Tuning an antibody against a WYL domain-containing protein

The starting design is an antibody Fv whose heavy and light chains sit across a short helical stretch and the neighbouring strands of its target, a WYL domain-containing protein from Microscilla marina. All structures and binding effects here are model predictions, so experiments might tell a different story.

The target, possibly one domain of the full protein: MKHSFGLYISETPPETVVLSMNHARAQYFKAQPLFDYDEQHVLIDNEQEFRLQKKLIINYELMMELAKLGASVKVLAPKSLQTQLKQYLAAAMSQYP

The starting design: VH: EVQLVESGGGLVQPGGSLRLSCAASEFTISDYYMSWVRQAPGKGLEWVSVIWRRGSTSYADSVKGRFTISRDSSKNTLYLQMNSLRAEDTAVYYCARIDYNNYMDYWGQGTLVTVSS VL: DIQMTQPPSPLFASVGDRVTITCRASQSVYGVMAWYQQKPGKAPKLLIYKTDSLESGVPSRFSGSGSETEFTLTISSLQPDDFATYYCQQYYNGKWTFGQGTKVEIK

Predicted complex (target, then binder):
Amino acid sequence: MKHSFGLYISETPPETVVLSMNHARAQYFKAQPLFDYDEQHVLIDNEQEFRLQKKLIINYELMMELAKLGASVKVLAPKSLQTQLKQYLAAAMSQYP
Amino acid sequence: EVQLVESGGGLVQPGGSLRLSCAASEFTISDYYMSWVRQAPGKGLEWVSVIWRRGSTSYADSVKGRFTISRDSSKNTLYLQMNSLRAEDTAVYYCARIDYNNYMDYWGQGTLVTVSS
Amino acid sequence: DIQMTQPPSPLFASVGDRVTITCRASQSVYGVMAWYQQKPGKAPKLLIYKTDSLESGVPSRFSGSGSETEFTLTISSLQPDDFATYYCQQYYNGKWTFGQGTKVEIK
């Protein structure tokens, strides 16, 4: 399942997912990556930013893992994943006055 | 200051082979991604191949299976082994350094490969 | 694969003109767009990386902009040294792709 995250198999084709994080957070991500990646998937890696691009099947498990990272990682693409993540985090935030 | 010097180009018949070399100075090639880019006479730039820092490689579809990129860290030299050459492989071949942001920040001056009967 | 399209060459201009060269990607490009200058008989030279960042030593009259599928290289006031061919380049999933080039020639 080279495009699948976790145990789920999606009905949708893989989409290009683009993640961005600052240099400090990148060190933690590199030590325990959310998914397998190699050098071809790295778009930017400098003292300011680590940016990663990989075709992944977007499912609930992937969205949940990204939500766990909170502000540590920004989703730059696709827009559908940004929307799902934003809606999830907004619903969570709405539980607190 | 950073320099890349290509060599090994020349005239070769279709089906022949050549090995290009690119000697690097003022940096260690194994610390960067290294690539070959070619330009046919009067035409644009075409990426040919890359070797990433950890040693994996990728090739343009037009050369896959015929060309092999490699490096020798002890000589600080990049290579392109070109087999089964075709007329459409005629080009100036540039060695280029790729940084971790995937841009070609330094280029050699190129070596001409002519594939002609 | 992502295809890069540049306007037909040549682009005719005079010294002092504001010159804009476009590059259109067949799919969205997220942060790996570069521009190169090439003069006859010379190797290409990196001008712009990461869409809008100037490479060291590149004159400030050069600028880049754009996002997703539409990118531009702008020369705010064309100088004699700027007559050259300009290539855009993107990176996607293990492959580098150049536009076909836009040659800027004297009007």

Residues are numbered sequentially along each chain, not by an antibody scheme. Heavy W52 and R54 rest against the target's helix around E39, while heavy Y100, N101 and N102, in CDR-H3, follow the target from V42 to N46. Light Y91 meets target Q40 and L43, and light Y30 and Y92 reach further across the strands. Each mutant is built on and compared with the best design so far, called the reference.

Is it true that heavy Y33->G binds the target more poorly than the reference?

Prediction: Yes, far more poorly. This CDR-H1 tyrosine only grazes target E39, and glycine makes no lasting contact. So small a contact hardly explains the loss; the ring may support nearby binder residues, or glycine may loosen the loop.

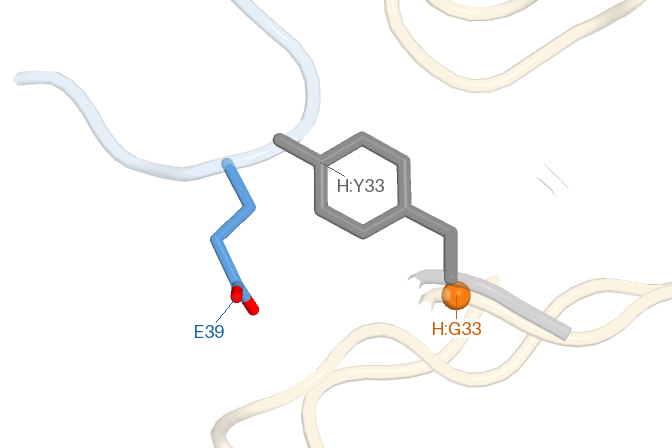
Heavy Y33->G beside target E39, with the old side chain gray, the new one orange and the target blue. Dashes in these pictures mark polar contacts in a single prediction; the text counts only contacts that most of the models share.

True or false: heavy R54->N costs the antibody some binding?

Prediction: False, binding is about the same. Asparagine keeps the backbone hydrogen bond to target E39. The arginine's packing there disappears, as does the bond from light Y92 to target T16, apparently at little cost. The reference stays.

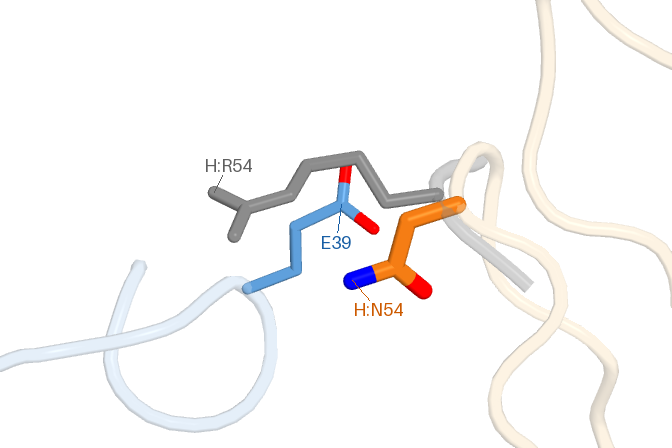
Heavy R54->N beside target E39.

Do heavy Y33->R and Y100->F together weaken or strengthen the grip?

Prediction: They weaken it. Phenylalanine lies against target D45 as the tyrosine did. Arginine only brushes target E39 and V42, forming no salt bridge, and heavy R54 loses its packing against E39. Either mutation could be responsible.

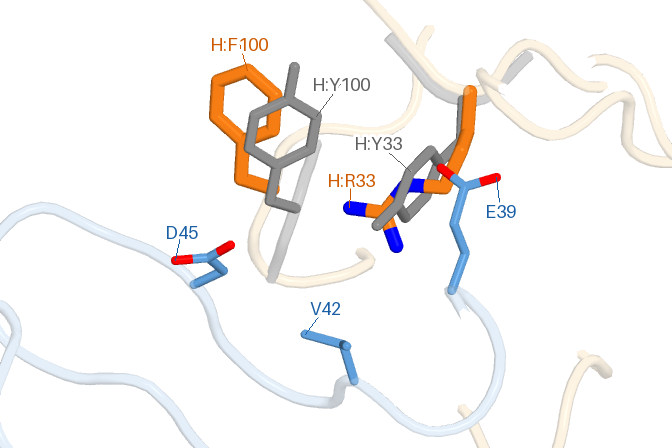
Heavy Y33->R and Y100->F with target E39, V42 and D45.

If you tried light Y91->T, what would you anticipate?

Prediction: A large decline in binding. The tyrosine hydrogen-bonds to the backbone of target Q40 and presses against Q40 and L43. Threonine hardly reaches L43 and is probably too short for the job. Light Y92 picks up contact with L43, while heavy N101 loses its bond to the target's D45 backbone.

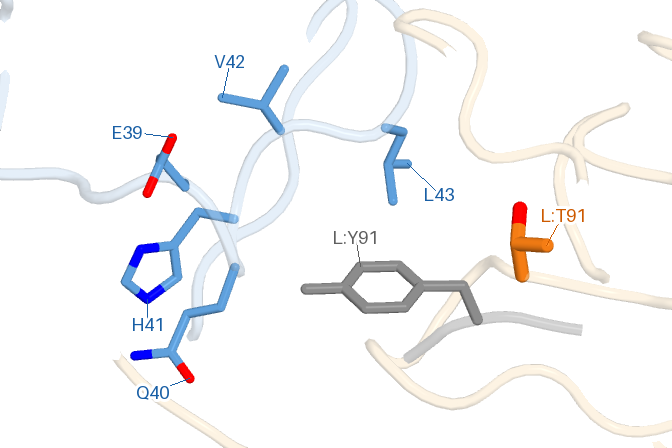
Light Y91->T with target E39 through L43.

Does heavy N102->F bind more poorly than the reference?

Prediction: Yes, by a wide margin. Asparagine hydrogen-bonds to the backbone of target V42 and L43. Phenylalanine lies against both but cannot make those bonds, likely leaving polar backbone groups without a partner. The bond from heavy N101 to target D45 also goes.

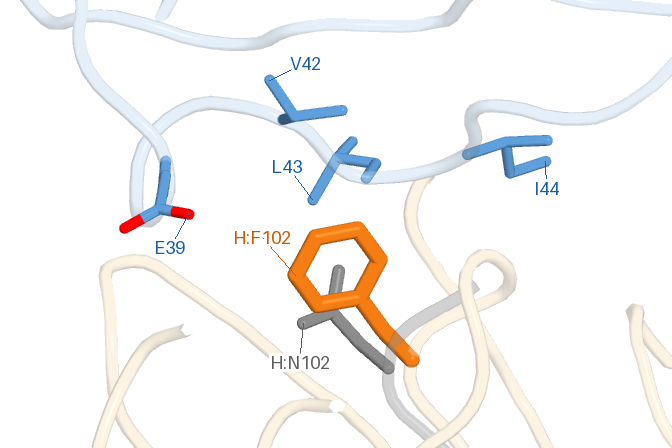
Heavy N102->F with target E39, V42, L43 and I44.

True or false: combining heavy W52->N with light Y30->Q costs binding?

Prediction: True, a great deal is lost. In the reference, the tryptophan covers target E39 and Q40, while the tyrosine rests on target V18 and A77 and bonds through its backbone to R51. The mutant cannot be placed reliably on the target, so its contacts are unknown, and this pair alone cannot separate the two mutations.

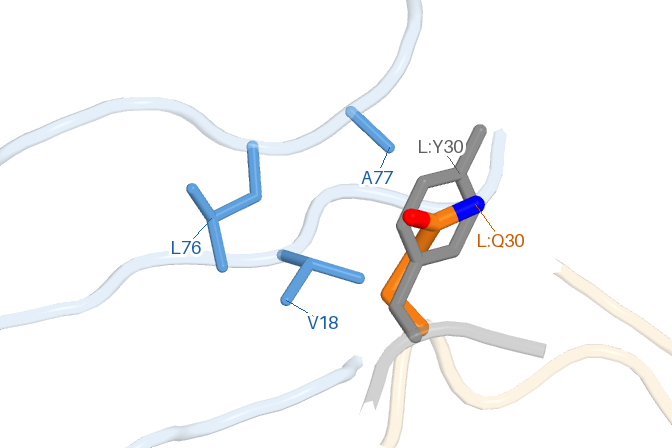
Light Y30->Q with target V18, L76 and A77.

Is the hold weaker or stronger with heavy Y100->T and N101->K?

Prediction: Weaker. Threonine trades the ring's packing for hydrogen bonds to the backbone of target D45. Lysine gives up the asparagine's bonds to target D45 and N46 and simply leans on N46. The lost bonds may outweigh the new ones, though neither mutation is tested alone.

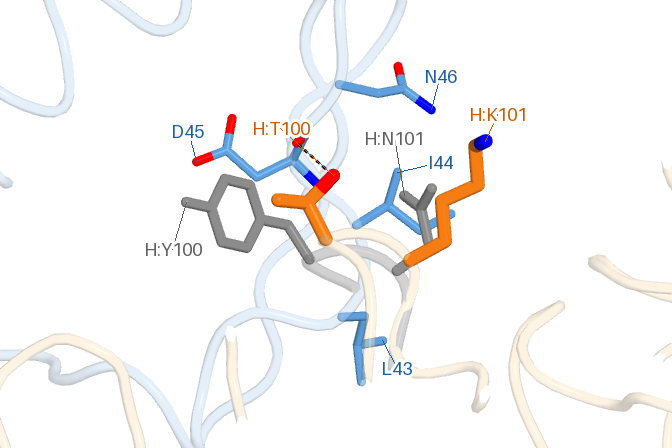
Heavy Y100->T and N101->K with target L43 through N46.

What would you expect from light Y91->W?

Prediction: A steep decline in binding. Tryptophan loses the tyrosine's bond to target Q40 and only skims V42 and L43. The larger ring makes less contact, which suggests that it does not fit the space.

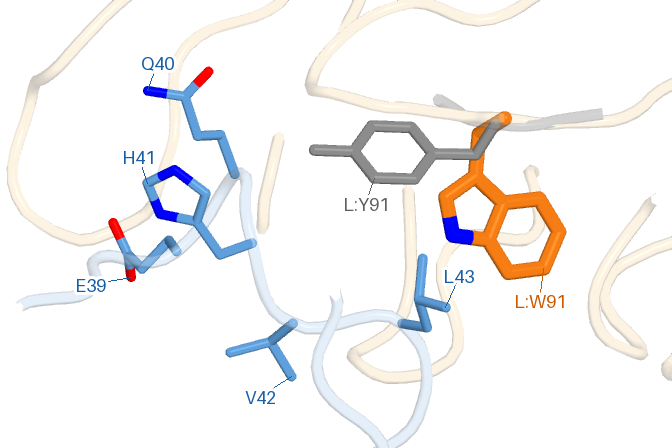
Light Y91->W with target E39 through L43.

Suppose a colleague expects heavy N102->I with light G94->L to bind more poorly. Would you agree?

Prediction: Yes, binding is much poorer. Leucine packs against target Q40, which glycine scarcely reached. Isoleucine contacts target L43 but forfeits the asparagine's bonds to the target backbone, and heavy N101 loses its bond to D45. The resemblance to heavy N102->F points to that position, although the leucine may contribute.

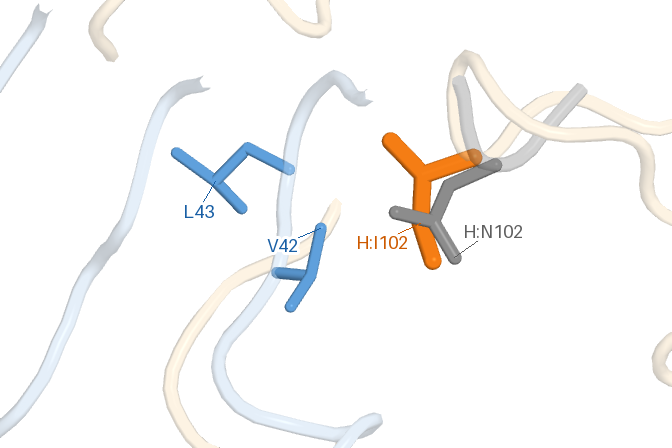
Heavy N102->I with target V42 and L43.

True or false: heavy W52->Y gives up some binding?

Prediction: False, binding is comparable. Tyrosine covers target E39 and Q40 as tryptophan does, so either ring seems to serve. Light Y92 and N93 gain hydrogen bonds to target Q53, while heavy N101 loses its bond to D45. The reference keeps its tryptophan.

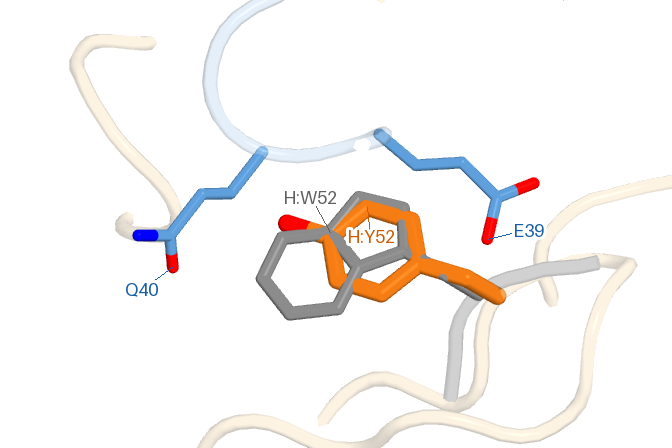
Heavy W52->Y with target E39 and Q40.

Does light Y91->F loosen or tighten the grip?

Prediction: It loosens it. Phenylalanine preserves the packing against target Q40 and L43 but lacks the hydroxyl that bonds to the Q40 backbone. The loss is smaller than with threonine or tryptophan, suggesting that both the ring's fit and the hydroxyl count.

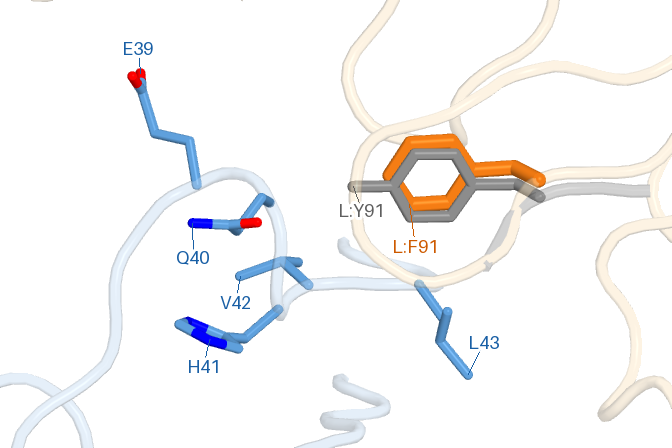
Light Y91->F with target E39 through L43.

What would you anticipate from heavy W52->N on its own?

Prediction: A large decline in binding, with no dependable placement on the target. Since tyrosine is tolerated, target E39 and Q40 probably need a broad ring to lie against, which asparagine cannot offer. This mutation could account for the earlier result with light Y30->Q, whose own effect remains unknown.

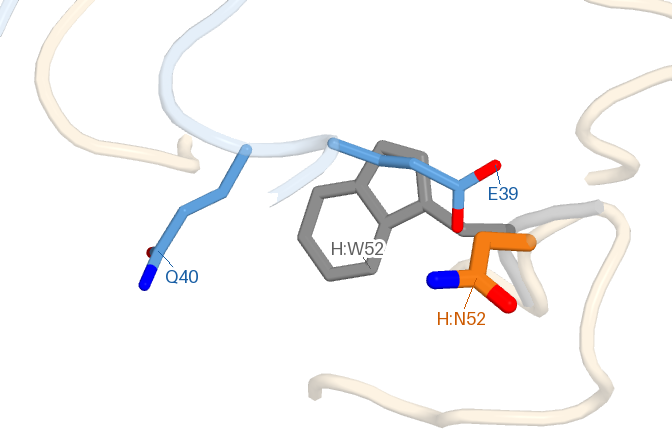
Heavy W52->N, laid onto the reference's pose, with target E39 and Q40.

Is it true that heavy Y103->E binds more poorly than the reference?

Prediction: No, it binds more strongly and becomes the new reference. Neither residue holds a steady contact with the target, so the effect is presumably indirect. Light Y92 and N93 gain hydrogen bonds to target Q53, while heavy N101 loses its bond to target D45 and light K50 its packing against I44. Similar shifts accompany heavy W52->Y without a benefit, so the contacts leave this gain unexplained.

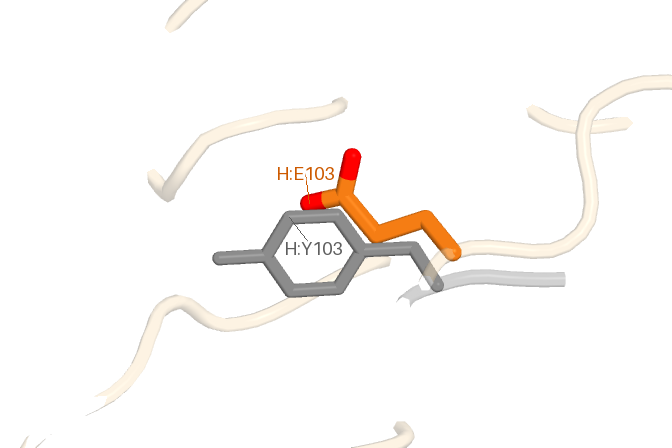
Heavy Y103->E, with no target residue close enough to draw.

True or false: heavy R53->M costs the new reference some binding?

Prediction: True, binding is lost. Both residues bond to target E39 through their backbone, so the contacts give no reason. One possibility is that arginine's positive charge suits the acidic surroundings of target E39 and D45.

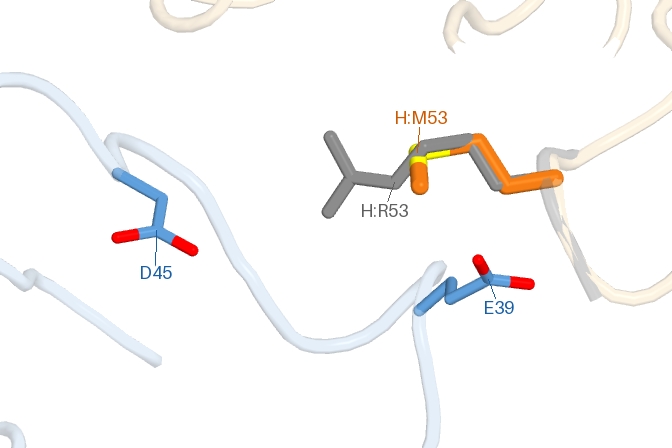
Heavy R53->M with target E39 and D45.

Do heavy R54->S and Y100->G weaken or strengthen the hold?

Prediction: They strengthen it, and both join heavy E103 in the reference. Serine keeps the backbone bond to target E39 and replaces the arginine's packing with a side-chain hydrogen bond. Heavy Y100, by this stage, lies against target N46 and bonds backbone to backbone with D45; glycine keeps that bond without the ring. The serine's new bond or a more flexible loop could help, but the credit cannot be divided.

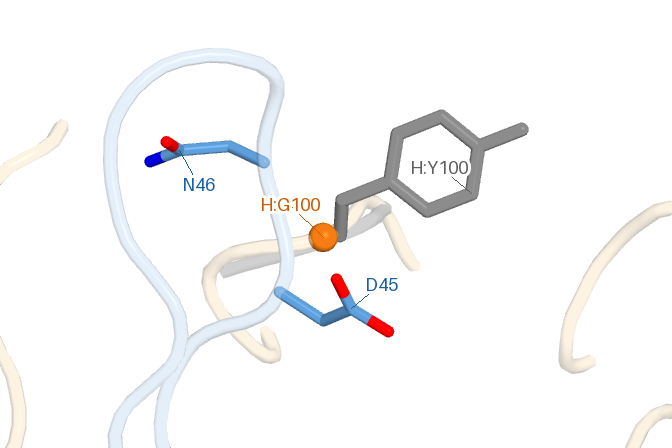
Heavy Y100->G with target D45 and N46.

If you tried heavy S30->T with light N93->D, what would happen?

Prediction: Essentially no change in binding, and neither is kept. Heavy position 30 makes no lasting target contact either way. Light N93 brushes target Q40, H41 and Q53, whereas aspartate hydrogen-bonds to Q40 and Q53. The cost of drawing a charged group out of water may offset those bonds.

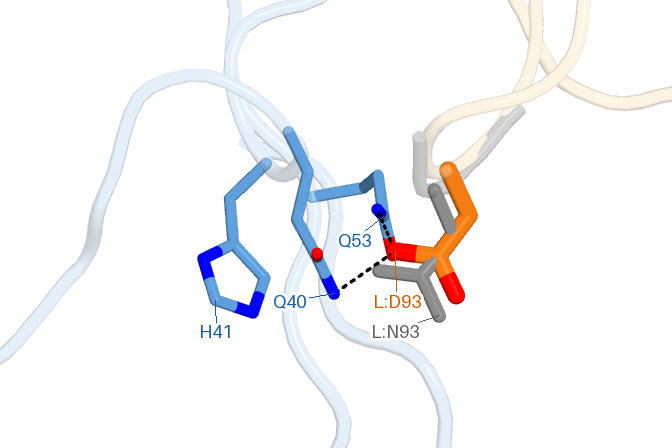
Light N93->D with target Q40, H41 and Q53.

Does light G31->L bind less well than the reference?

Prediction: Yes, it binds less well. Glycine lightly touches target L43 and R51, while leucine finds no stable contact. Light Y30 loses its backbone bond to target R51, and light Y92 its bond to Q53, although light K50 gains packing against target I44 and a salt bridge with E49. The added bulk may shift CDR-L1.

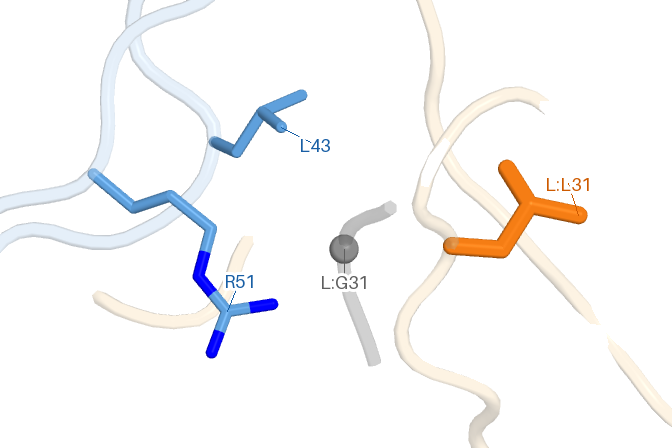
Light G31->L with target L43 and R51.

True or false: heavy S58->N with light S53->N sacrifices binding?

Prediction: False, binding is retained at about the same level. Neither position steadily engages the target before or after, which probably explains the tolerance. The reference is unchanged.

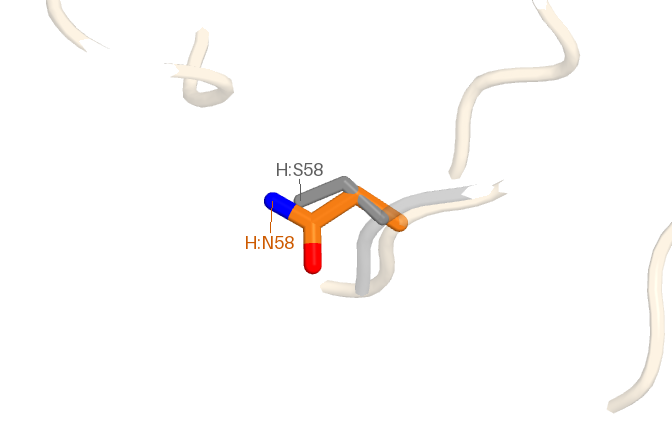
Heavy S58->N, with no target residue close enough to draw.

The best design overall carries heavy R54->S, Y100->G and Y103->E, with the light chain unchanged. It is predicted to bind better than the starting design, and its interface is modelled with confidence.

The final design: VH: EVQLVESGGGLVQPGGSLRLSCAASEFTISDYYMSWVRQAPGKGLEWVSVIWRSGSTSYADSVKGRFTISRDSSKNTLYLQMNSLRAEDTAVYYCARIDGNNEMDYWGQGTLVTVSS VL: DIQMTQPPSPLFASVGDRVTITCRASQSVYGVMAWYQQKPGKAPKLLIYKTDSLESGVPSRFSGSGSETEFTLTISSLQPDDFATYYCQQYYNGKWTFGQGTKVEIK

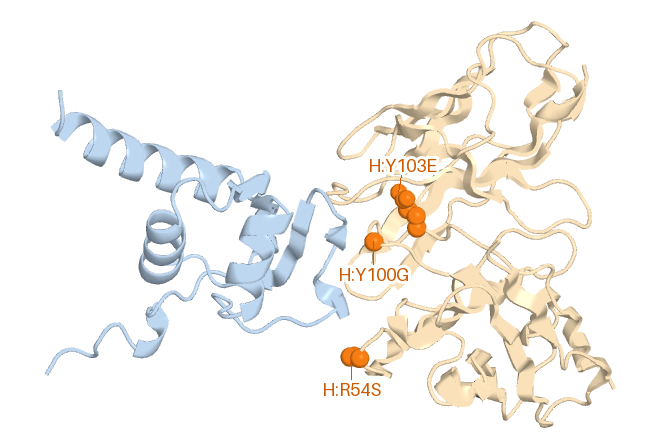
The final complex, with the target pale blue, the binder pale orange and the side chains that differ from the start as orange spheres.

So what does this target want from a binder? At its helix, the predictions favor aromatic cover: tryptophan or tyrosine at heavy 52 against target E39 and Q40, and tyrosine at heavy 33 beside E39. They also favor keeping arginine at heavy 53. Light 91 does best as tyrosine, whose ring meets target Q40 and L43 while its hydroxyl reaches the backbone.

Along target V42 to N46, the predictions favor hydrogen-bonding partners, above all asparagine at heavy 102 for the backbone of V42 and L43, with heavy N101 bonding to N46. Serine at heavy 54 and glycine at heavy 100 are favored as a pair, and glutamate at heavy 103 helps without a steady contact. Light Y30 and Y92 complete the modelled interface on the strands, though neither is tested alone.

The changes to avoid, on these predictions, are removing the rings at heavy 33 and 52, shrinking or enlarging light 91, putting a hydrophobic side chain at heavy 102, and adding bulk at light 31.